# Antibody Fv variants against a Streptomyces gas vesicle protein

The target was a gas vesicle protein from Streptomyces: MGHDRRRNAAVRTAAVALAARLAELTGIAPRITDEPHAVRIEADVTDAALRRWTELLAVLERGTDYGVTNAPSGQVAWMRIESPRRGPRL

The starting Fv, numbered sequentially along each chain, was: VH: EVQLVESGAEVKKPGSSVKVSCKASGYTSNMYNMHWVRQAPGQGLEWMGGIVPSIGRAYYAQKFQGRVTITADESTSTAYMELSSLRSEDTAVYYCARGNFDLLGALDVWGQGTTVTVSS VL: QSALTQPASVSGSLGQSVTISCTGTSSNIGGYGYVSWYQQHPGKAPNLMIYETNRRSGVSNRFSGSKSGNTASLTISGLQAEDEADYYCSSRVTSRRYVFGGGTKLTVL

A model of the two together, with the target as the first chain:
Amino acid sequence: MGHDRRRNAAVRTAAVALAARLAELTGIAPRITDEPHAVRIEADVTDAALRRWTELLAVLERGTDYGVTNAPSGQVAWMRIESPRRGPRL
Amino acid sequence: EVQLVESGAEVKKPGSSVKVSCKASGYTSNMYNMHWVRQAPGQGLEWMGGIVPSIGRAYYAQKFQGRVTITADESTSTAYMELSSLRSEDTAVYYCARGNFDLLGALDVWGQGTTVTVSS
Amino acid sequence: QSALTQPASVSGSLGQSVTISCTGTSSNIGGYGYVSWYQQHPGKAPNLMIYETNRRSGVSNRFSGSKSGNTASLTISGLQAEDEADYYCSSRVTSRRYVFGGGTKLTVL
Repeated sequence: MGHDRRRNAAVRTAAVALAARLAELTGIAPRITDEPHAVRIEADVTDAALRRWTELLAVLERGTDYGVTNAPSGQVAWMRIESPRRGPRL
Repeated sequence: EVQLVESGAEVKKPGSSVKVSCKASGYTSNMYNMHWVRQAPGQGLEWMGGIVPSIGRAYYAQKFQGRVTITADESTSTAYMELSSLRSEDTAVYYCARGNFDLLGALDVWGQGTTVTVSS
Repeated sequence: QSALTQPASVSGSLGQSVTISCTGTSSNIGGYGYVSWYQQHPGKAPNLMIYETNRRSGVSNRFSGSKSGNTASLTISGLQAEDEADYYCSSRVTSRRYVFGGGTKLTVL
């Protein structure tokens, strides 16, 4: 966990800004998780977010990858922002 | 009932362009994306690209970059795929297919296919 | 060639089970790619059967999907004549990039 947080420091400022936009759109603070070489942001798709769906998609499109999935609590929007990698390209 | 209805079959000459339409009904298109997949006679499925209609952003397979243009008209719930500089190997059935975010991006509804024949 | 490798054909007898493999790389299956399976009968559009390990609503529980490492598999148990079709795997590599396998023709003997 601490290794992933250090590895992802370069993209964390952008991730915090995107998370703030998601909080404004959904009305709920999103969840931020460090992964190997990425920061993942997950936001509940609330009724408020559904009314501003195009704005939500525009935020998600700023990530390296994104999607929407179902969870027991409802729809969850997720996005990943990849950190630069080191190593051979093959 | 959720349906994707494509435009009719086309016969084209080499060097020309074709534009296939795909009209969606039975759902709100701003919650999904649209993809184009082709299948040459006796061959497999080949992804060409897609679009997020609500924001108008299209994405293309590298093989088709520069020859394919994908657009959408939200007011008519219609997506379009235009392929230019046609060659005989572009002879295929062209499908539109709906990408479903809730199904992890799987293509859950398909059009009936549009046959495009490129011959001299 | 196709980005995902499938056997060109498989066969099985009525009532038996078959498994169709779909092999890729760490960049399209083994990474964060989501794999789906499609059934296509002659002259018809493909039909979504499986996404990752989940069946699409309305698909028989005779169909199941699995994924391990860089390989996904579709298993069809209790083979019926109507299962005779072409089967394609695909990977949603990202929201902006999809790839298909070359397809597998299933013959029910």

All structures and binding effects described here were predicted by computation, and none was measured.

## CDR-H1, CDR-H2 and CDR-L3 at the target's helix and strands

In round 1, heavy M31K was predicted to be tolerated, ranking about level with the starting design. Heavy Met31, in CDR-H1, rested against target Trp53 in a helix. Lysine, which also has a long aliphatic stem, kept that contact and added a hydrogen bond to target Gln75. Heavy Asn30, heavy Val52 and light Tyr34 also gained contacts, but the additions brought no net benefit, and the starting design remained the parent sequence.

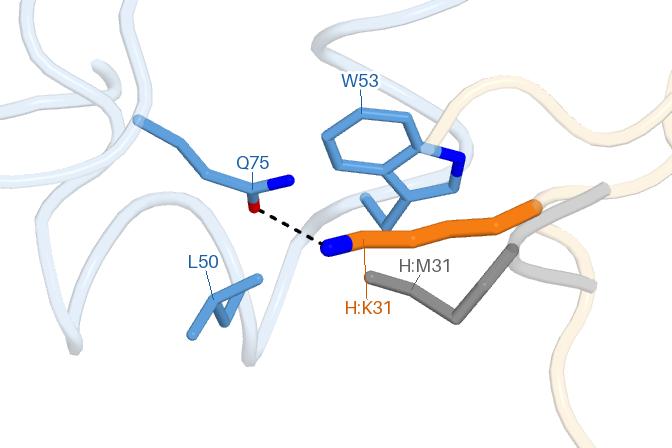
Heavy M31K is shown with the old side chain in gray, the new one in orange and target Leu50, Trp53 and Gln75 in blue. Each close-up shows one of several predicted models, with close polar atoms joined by dashes; the text counts only contacts that most of the models share.

Round 2 tried heavy S54L, which was predicted to be severely damaging. The small CDR-H2 serine only grazed target Thr54 and Leu57, and with leucine in its place the complex could not be modelled with confidence. There may be too little room beside the helix for a bulky, branched side chain. Serine was kept.

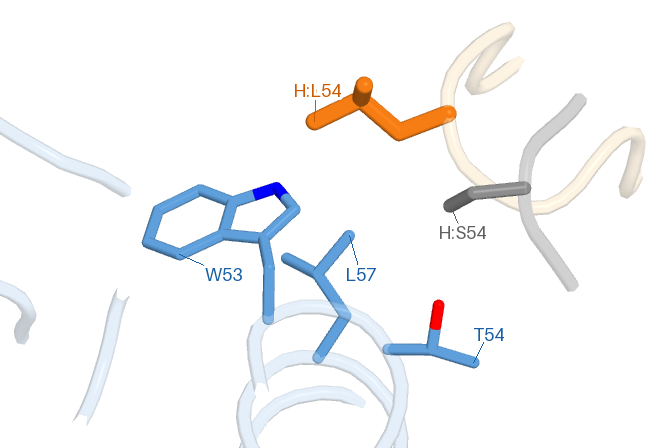
Heavy S54L is shown beside target Trp53, Thr54 and Leu57.

Light R92M, in round 3, was also predicted to be strongly damaging. From CDR-L3, light Arg92 formed a salt bridge with target Asp65 and a hydrogen bond to the backbone of target Tyr66, both in a strand. The variant had no reliable binding arrangement and was dropped. Methionine has much of arginine's reach but lacks its charge and hydrogen-bond donors, which suggests that length alone was insufficient.

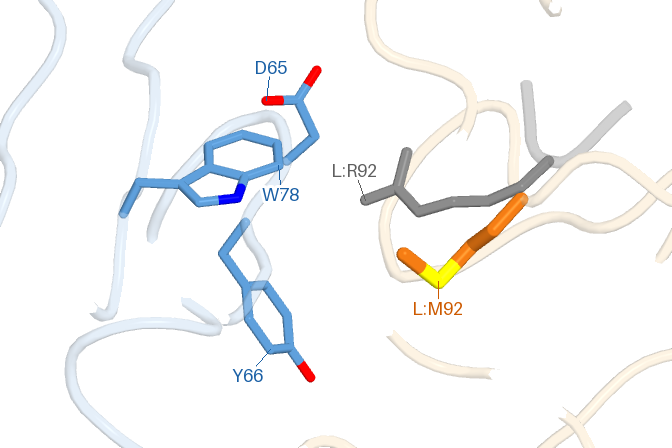
Light R92M is shown with target Asp65, Tyr66 and Trp78.

For heavy I55K in round 4, the predicted effect was highly damaging, and the parent sequence stood. Heavy Ile55, in CDR-H2, lay against target Glu61. A lysine might seem a natural partner for that glutamate, yet the variant could not be placed confidently on the target. The position may depend on nonpolar packing, for which a charged tip is poorly suited.

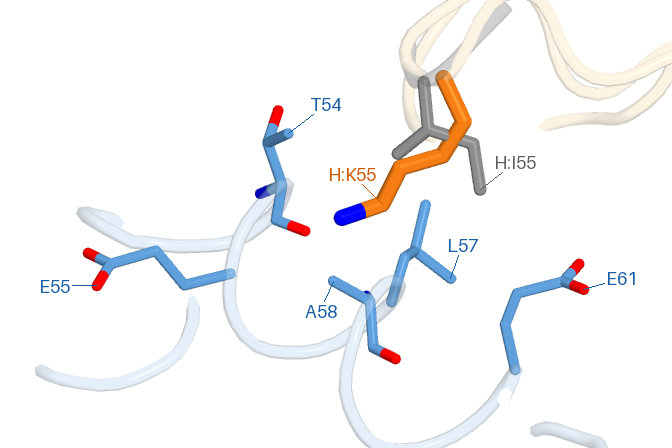
Heavy I55K is laid onto the parent sequence's pose, near target Thr54, Glu55, Leu57, Ala58 and Glu61.

At the same position, heavy I55L in round 5 was predicted to be advantageous. Where isoleucine had met only target Glu61, leucine lay across target Leu57, Ala58 and Glu61, and heavy Val52 also came into contact with target Leu57. Leucine is the same size as isoleucine but branches farther from the backbone, a shape that probably fitted this turn of the helix better. The replacement entered the parent sequence.

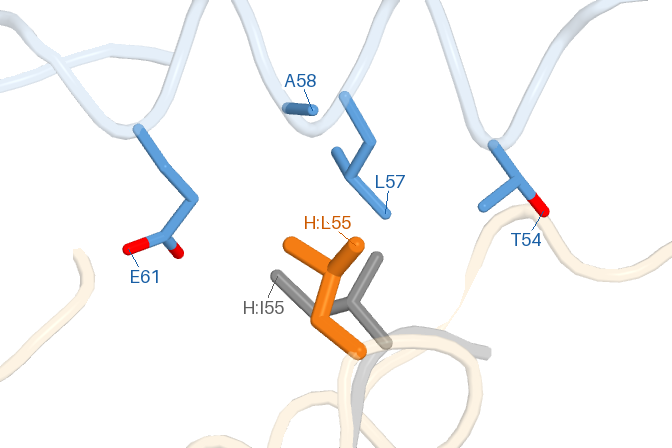
Heavy I55L is shown alongside target Thr54, Leu57, Ala58 and Glu61.

## Around target Leu57, Glu61 and Asp65

Round 6 tested light R92Y, and it was predicted to be severely damaging. No dependable model of the complex emerged. Tyrosine can donate a hydrogen bond, but its rigid, neutral ring probably could not reproduce the way arginine held both the charge of target Asp65 and the backbone of target Tyr66. Arginine stayed.

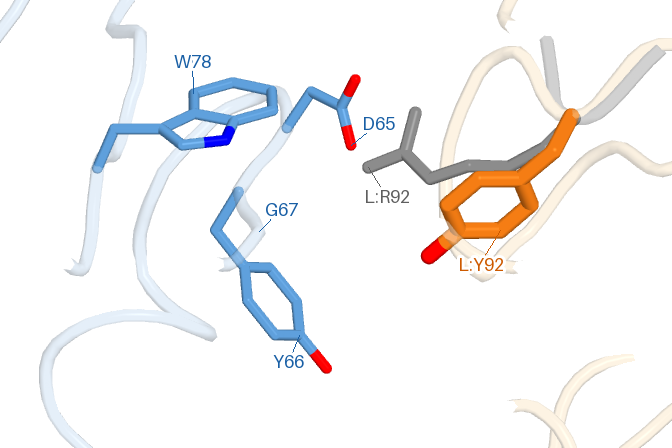
Light R92Y is overlaid on the parent sequence's pose with target Asp65, Tyr66, Gly67 and Trp78.

In round 7, light R96P was predicted to be strongly damaging and was discarded. Light Arg96, also in CDR-L3, paired with the charge of target Glu61 and donated hydrogen bonds to the backbone of target Glu61, Gly63 and Thr64, where the helix gives way to a strand. The proline variant had no trustworthy placement. Proline can supply none of these bonds, and its ring may also have distorted the loop.

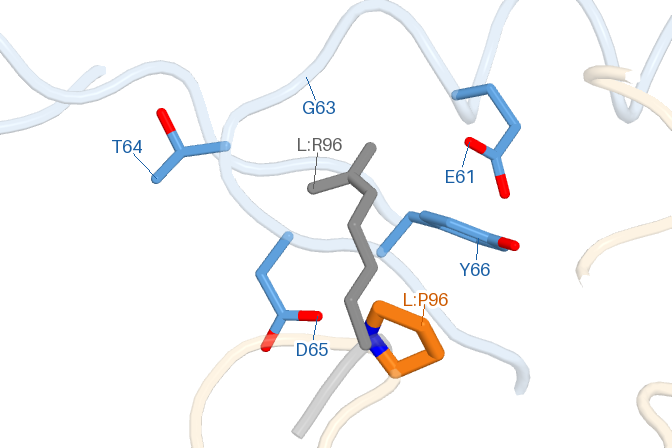
Light R96P is laid onto the parent sequence's pose beside target Glu61, Gly63, Thr64, Asp65 and Tyr66.

Light V93Y followed in round 8 and was predicted to be highly damaging. The valine made only glancing contact with target Asp65, so its contacts do not explain why the variant could not be docked with confidence. One possibility is that a large ring disturbed the shape of CDR-L3, whose neighboring residues held the target strand. Valine was retained.

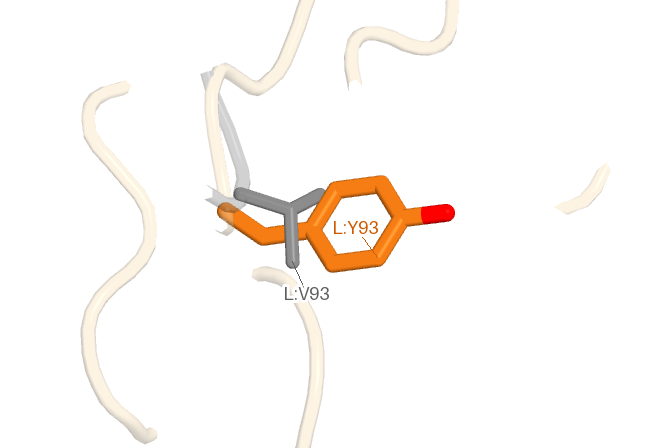
Light V93Y is overlaid on the parent sequence's pose, with no target residue close enough to be drawn.

Heavy V52R, the replacement in round 9, was predicted to be severely damaging and was not carried forward. In the parent sequence, this CDR-H2 valine made a hydrophobic contact with target Leu57. Arginine left the binding arrangement uncertain, plausibly because it put a long, charged side chain into a compact nonpolar site.

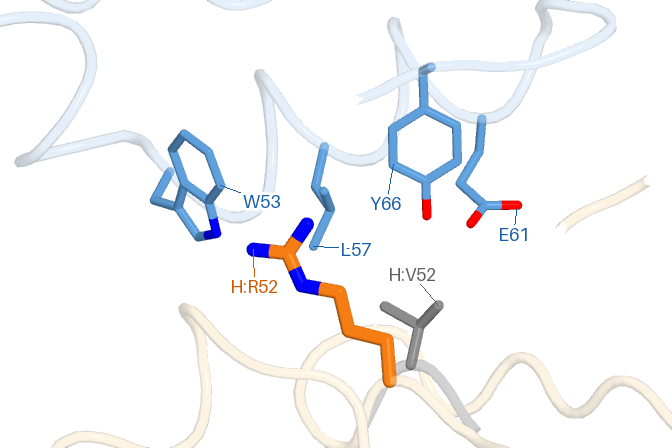
Heavy V52R is laid onto the parent sequence's pose among target Trp53, Leu57, Glu61 and Tyr66.

Round 10 introduced light R92V, which was predicted to be strongly damaging. Valine is short and nonpolar, with no means of making arginine's bonds to target Asp65 and Tyr66, and it gave no reliable complex. Flexible, aromatic and small branched side chains had now all fared badly here, pointing to the charged guanidinium group as the feature that mattered. The parent sequence was unchanged.

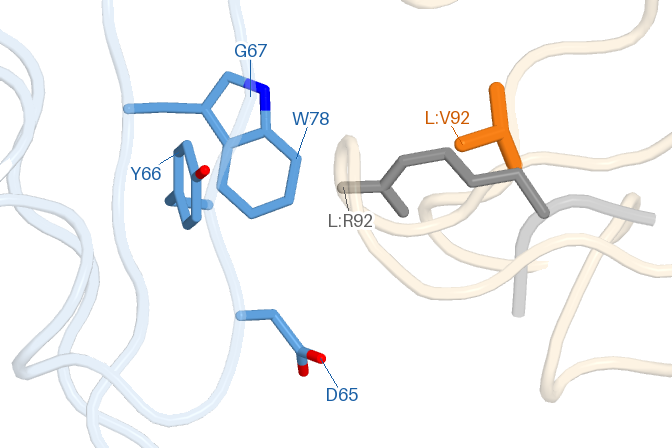
Light R92V is shown near target Asp65, Tyr66, Gly67 and Trp78.

## The light chain beside target Glu35, Asp65 and Arg80

In round 11, light Y32V was predicted to be damaging. Light Tyr32, in CDR-L1, formed a hydrogen bond with target Glu35 and leaned against target Arg80, whereas valine made no lasting contact with the target. The cost could have come from losing the tyrosine or from introducing valine itself, and this round alone could not separate the two. Tyrosine was kept.

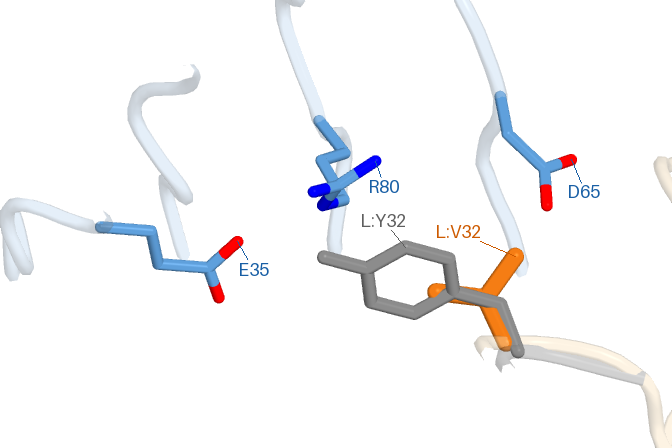
Light Y32V is shown with target Glu35, Asp65 and Arg80.

Round 12 brought light T94K, predicted to be highly damaging. The CDR-L3 threonine had sat against target Asp65, while lysine formed a salt bridge with target Glu82 instead. Heavy Arg57, heavy Leu104 and light Tyr34 gained contacts too. However, light Ser95 lost a hydrogen bond to target Asp65 and its packing against target Tyr66, and light Arg96 lost its bond to the backbone of target Gly63. The existing CDR-L3 network was apparently worth more than the new contacts, and the replacement was dropped.

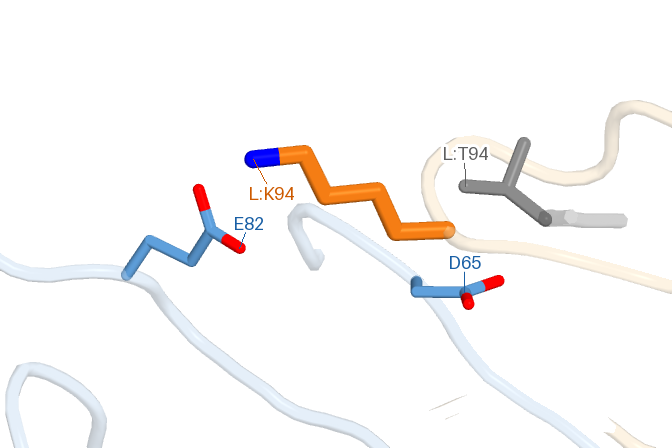
Light T94K is shown with target Asp65 and Glu82.

Light Y32S, in round 13, was predicted to be tolerated, with essentially no change in rank. Like valine, serine gave up the contacts with target Glu35 and Arg80, while elsewhere heavy Leu104 settled against target Thr69. The tyrosine's contacts therefore seemed dispensable, and their loss alone does not explain round 11. A small polar residue may suit this loop better than a branched hydrophobic one. With no gain from serine, the parent sequence kept tyrosine.

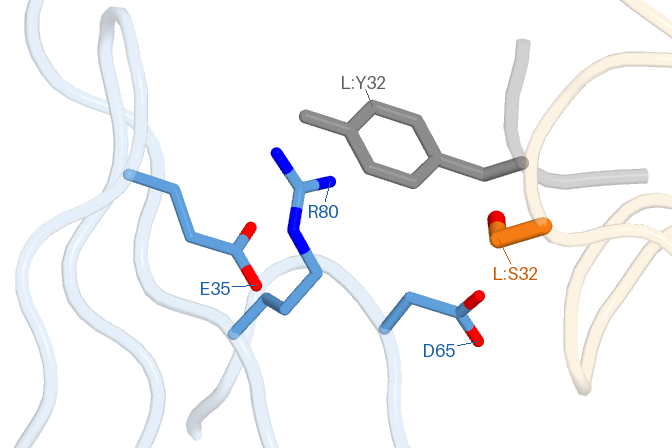
Light Y32S is shown beside target Glu35, Asp65 and Arg80.

## CDR-H3 at the strands and CDR-H2 at target Glu61

Round 14 tried heavy L104S, which was predicted to be advantageous. The CDR-H3 leucine only brushed target Val68 and Thr69, and serine had no persistent target contact, so direct contacts do not account for the gain. Exchanging a poorly buried hydrophobic group for a small polar one may have helped the loop settle. The replacement joined heavy I55L in the parent sequence.

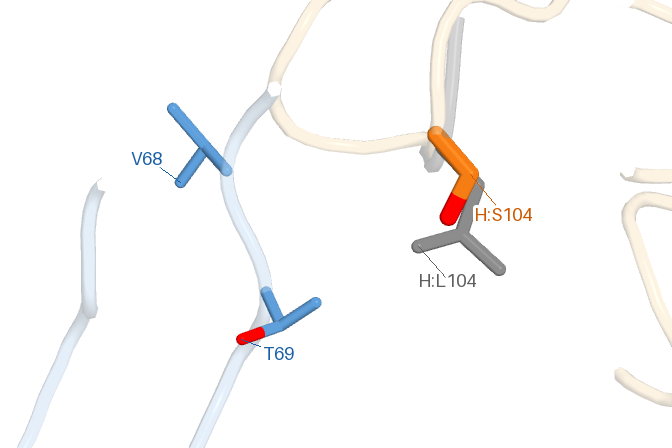
Heavy L104S is shown near target Val68 and Thr69.

Heavy Y59N, in round 15, was predicted to be damaging. In the parent sequence, this CDR-H2 tyrosine donated a hydrogen bond to target Glu61, while asparagine made no stable contact. Asparagine is also a donor, but it was probably too short to reach the glutamate. Tyrosine stayed in place.

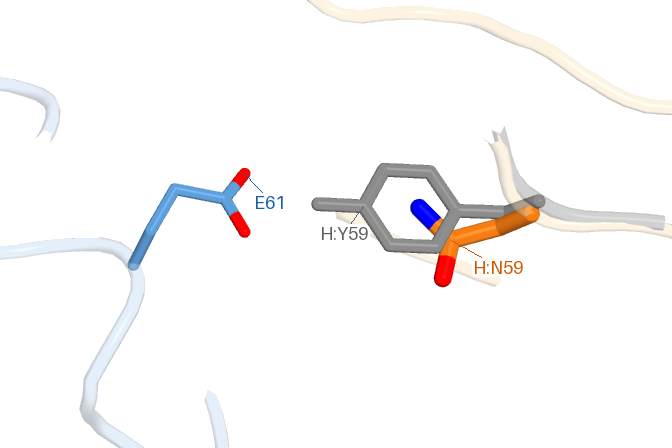
Heavy Y59N is shown with target Glu61.

In round 16, heavy D102S was predicted to be advantageous and was carried forward. The CDR-H3 aspartate had formed a hydrogen bond with target Gln75. Serine kept a bond to that residue and added a backbone hydrogen bond with target Asn70. The negative charge thus appeared unnecessary, and a smaller, neutral side chain may have let the loop approach the strand while shedding its water more easily.

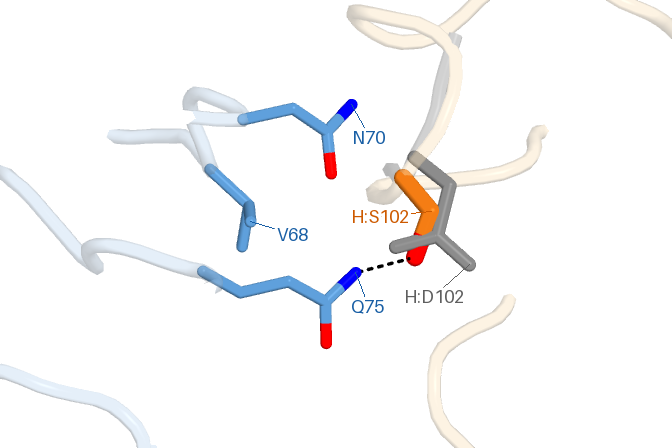
Heavy D102S is shown alongside target Val68, Asn70 and Gln75.

## The whole interface

The best design was heavy I55L/D102S/L104S. Together, these replacements were predicted to be strongly advantageous over the starting design, and the interface was modelled with confidence.

Its sequence was: VH: EVQLVESGAEVKKPGSSVKVSCKASGYTSNMYNMHWVRQAPGQGLEWMGGIVPSLGRAYYAQKFQGRVTITADESTSTAYMELSSLRSEDTAVYYCARGNFSLSGALDVWGQGTTVTVSS VL: QSALTQPASVSGSLGQSVTISCTGTSSNIGGYGYVSWYQQHPGKAPNLMIYETNRRSGVSNRFSGSKSGNTASLTISGLQAEDEADYYCSSRVTSRRYVFGGGTKLTVL

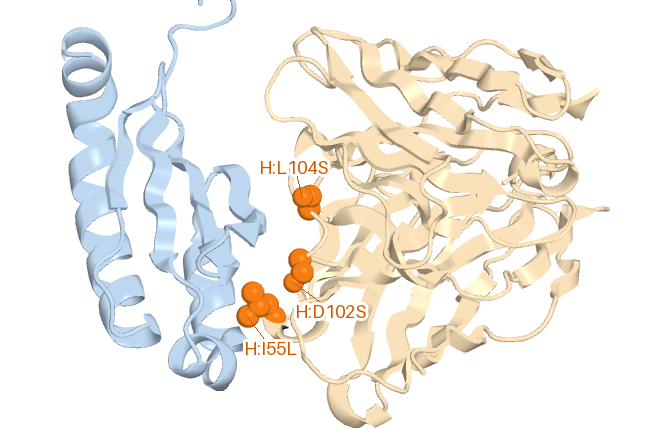
The final complex is shown with the target in pale blue, the binder in pale orange and the side chains that differ from the start as orange spheres.

Along the target helix, the predictions favored nonpolar side chains of the right shape: heavy Val52 against target Leu57, and heavy Leu55 across target Leu57, Ala58 and Glu61, with the small heavy Ser54 beside target Thr54. Heavy Met31 and Phe101 both covered target Trp53 and Val68 in the final model, although lysine was tolerated at the first position and the second was never varied.

The polar side of the predicted interface centered on target Glu61 and Asp65. It favored arginines at light 92 and 96, each pairing with an acid while bonding to the target backbone, supported by light Thr94 and Ser95. Target Glu61 also took a hydrogen bond from the long side chain of heavy Tyr59 and a salt bridge from heavy Arg57, which was not varied. In CDR-H3, small, neutral serines were preferred at heavy 102 and 104, while light 32 accepted either tyrosine or serine.

The predictions disfavored positive charge at heavy 52, heavy 55 and light 94, added bulk at heavy 54 and light 93, a shorter donor at heavy 59, valine at light 32, and every replacement tried for light Arg92 or Arg96. Overall, they favored a closer fit to the helix and smaller side chains at two CDR-H3 positions, with the CDR-L3 network left intact.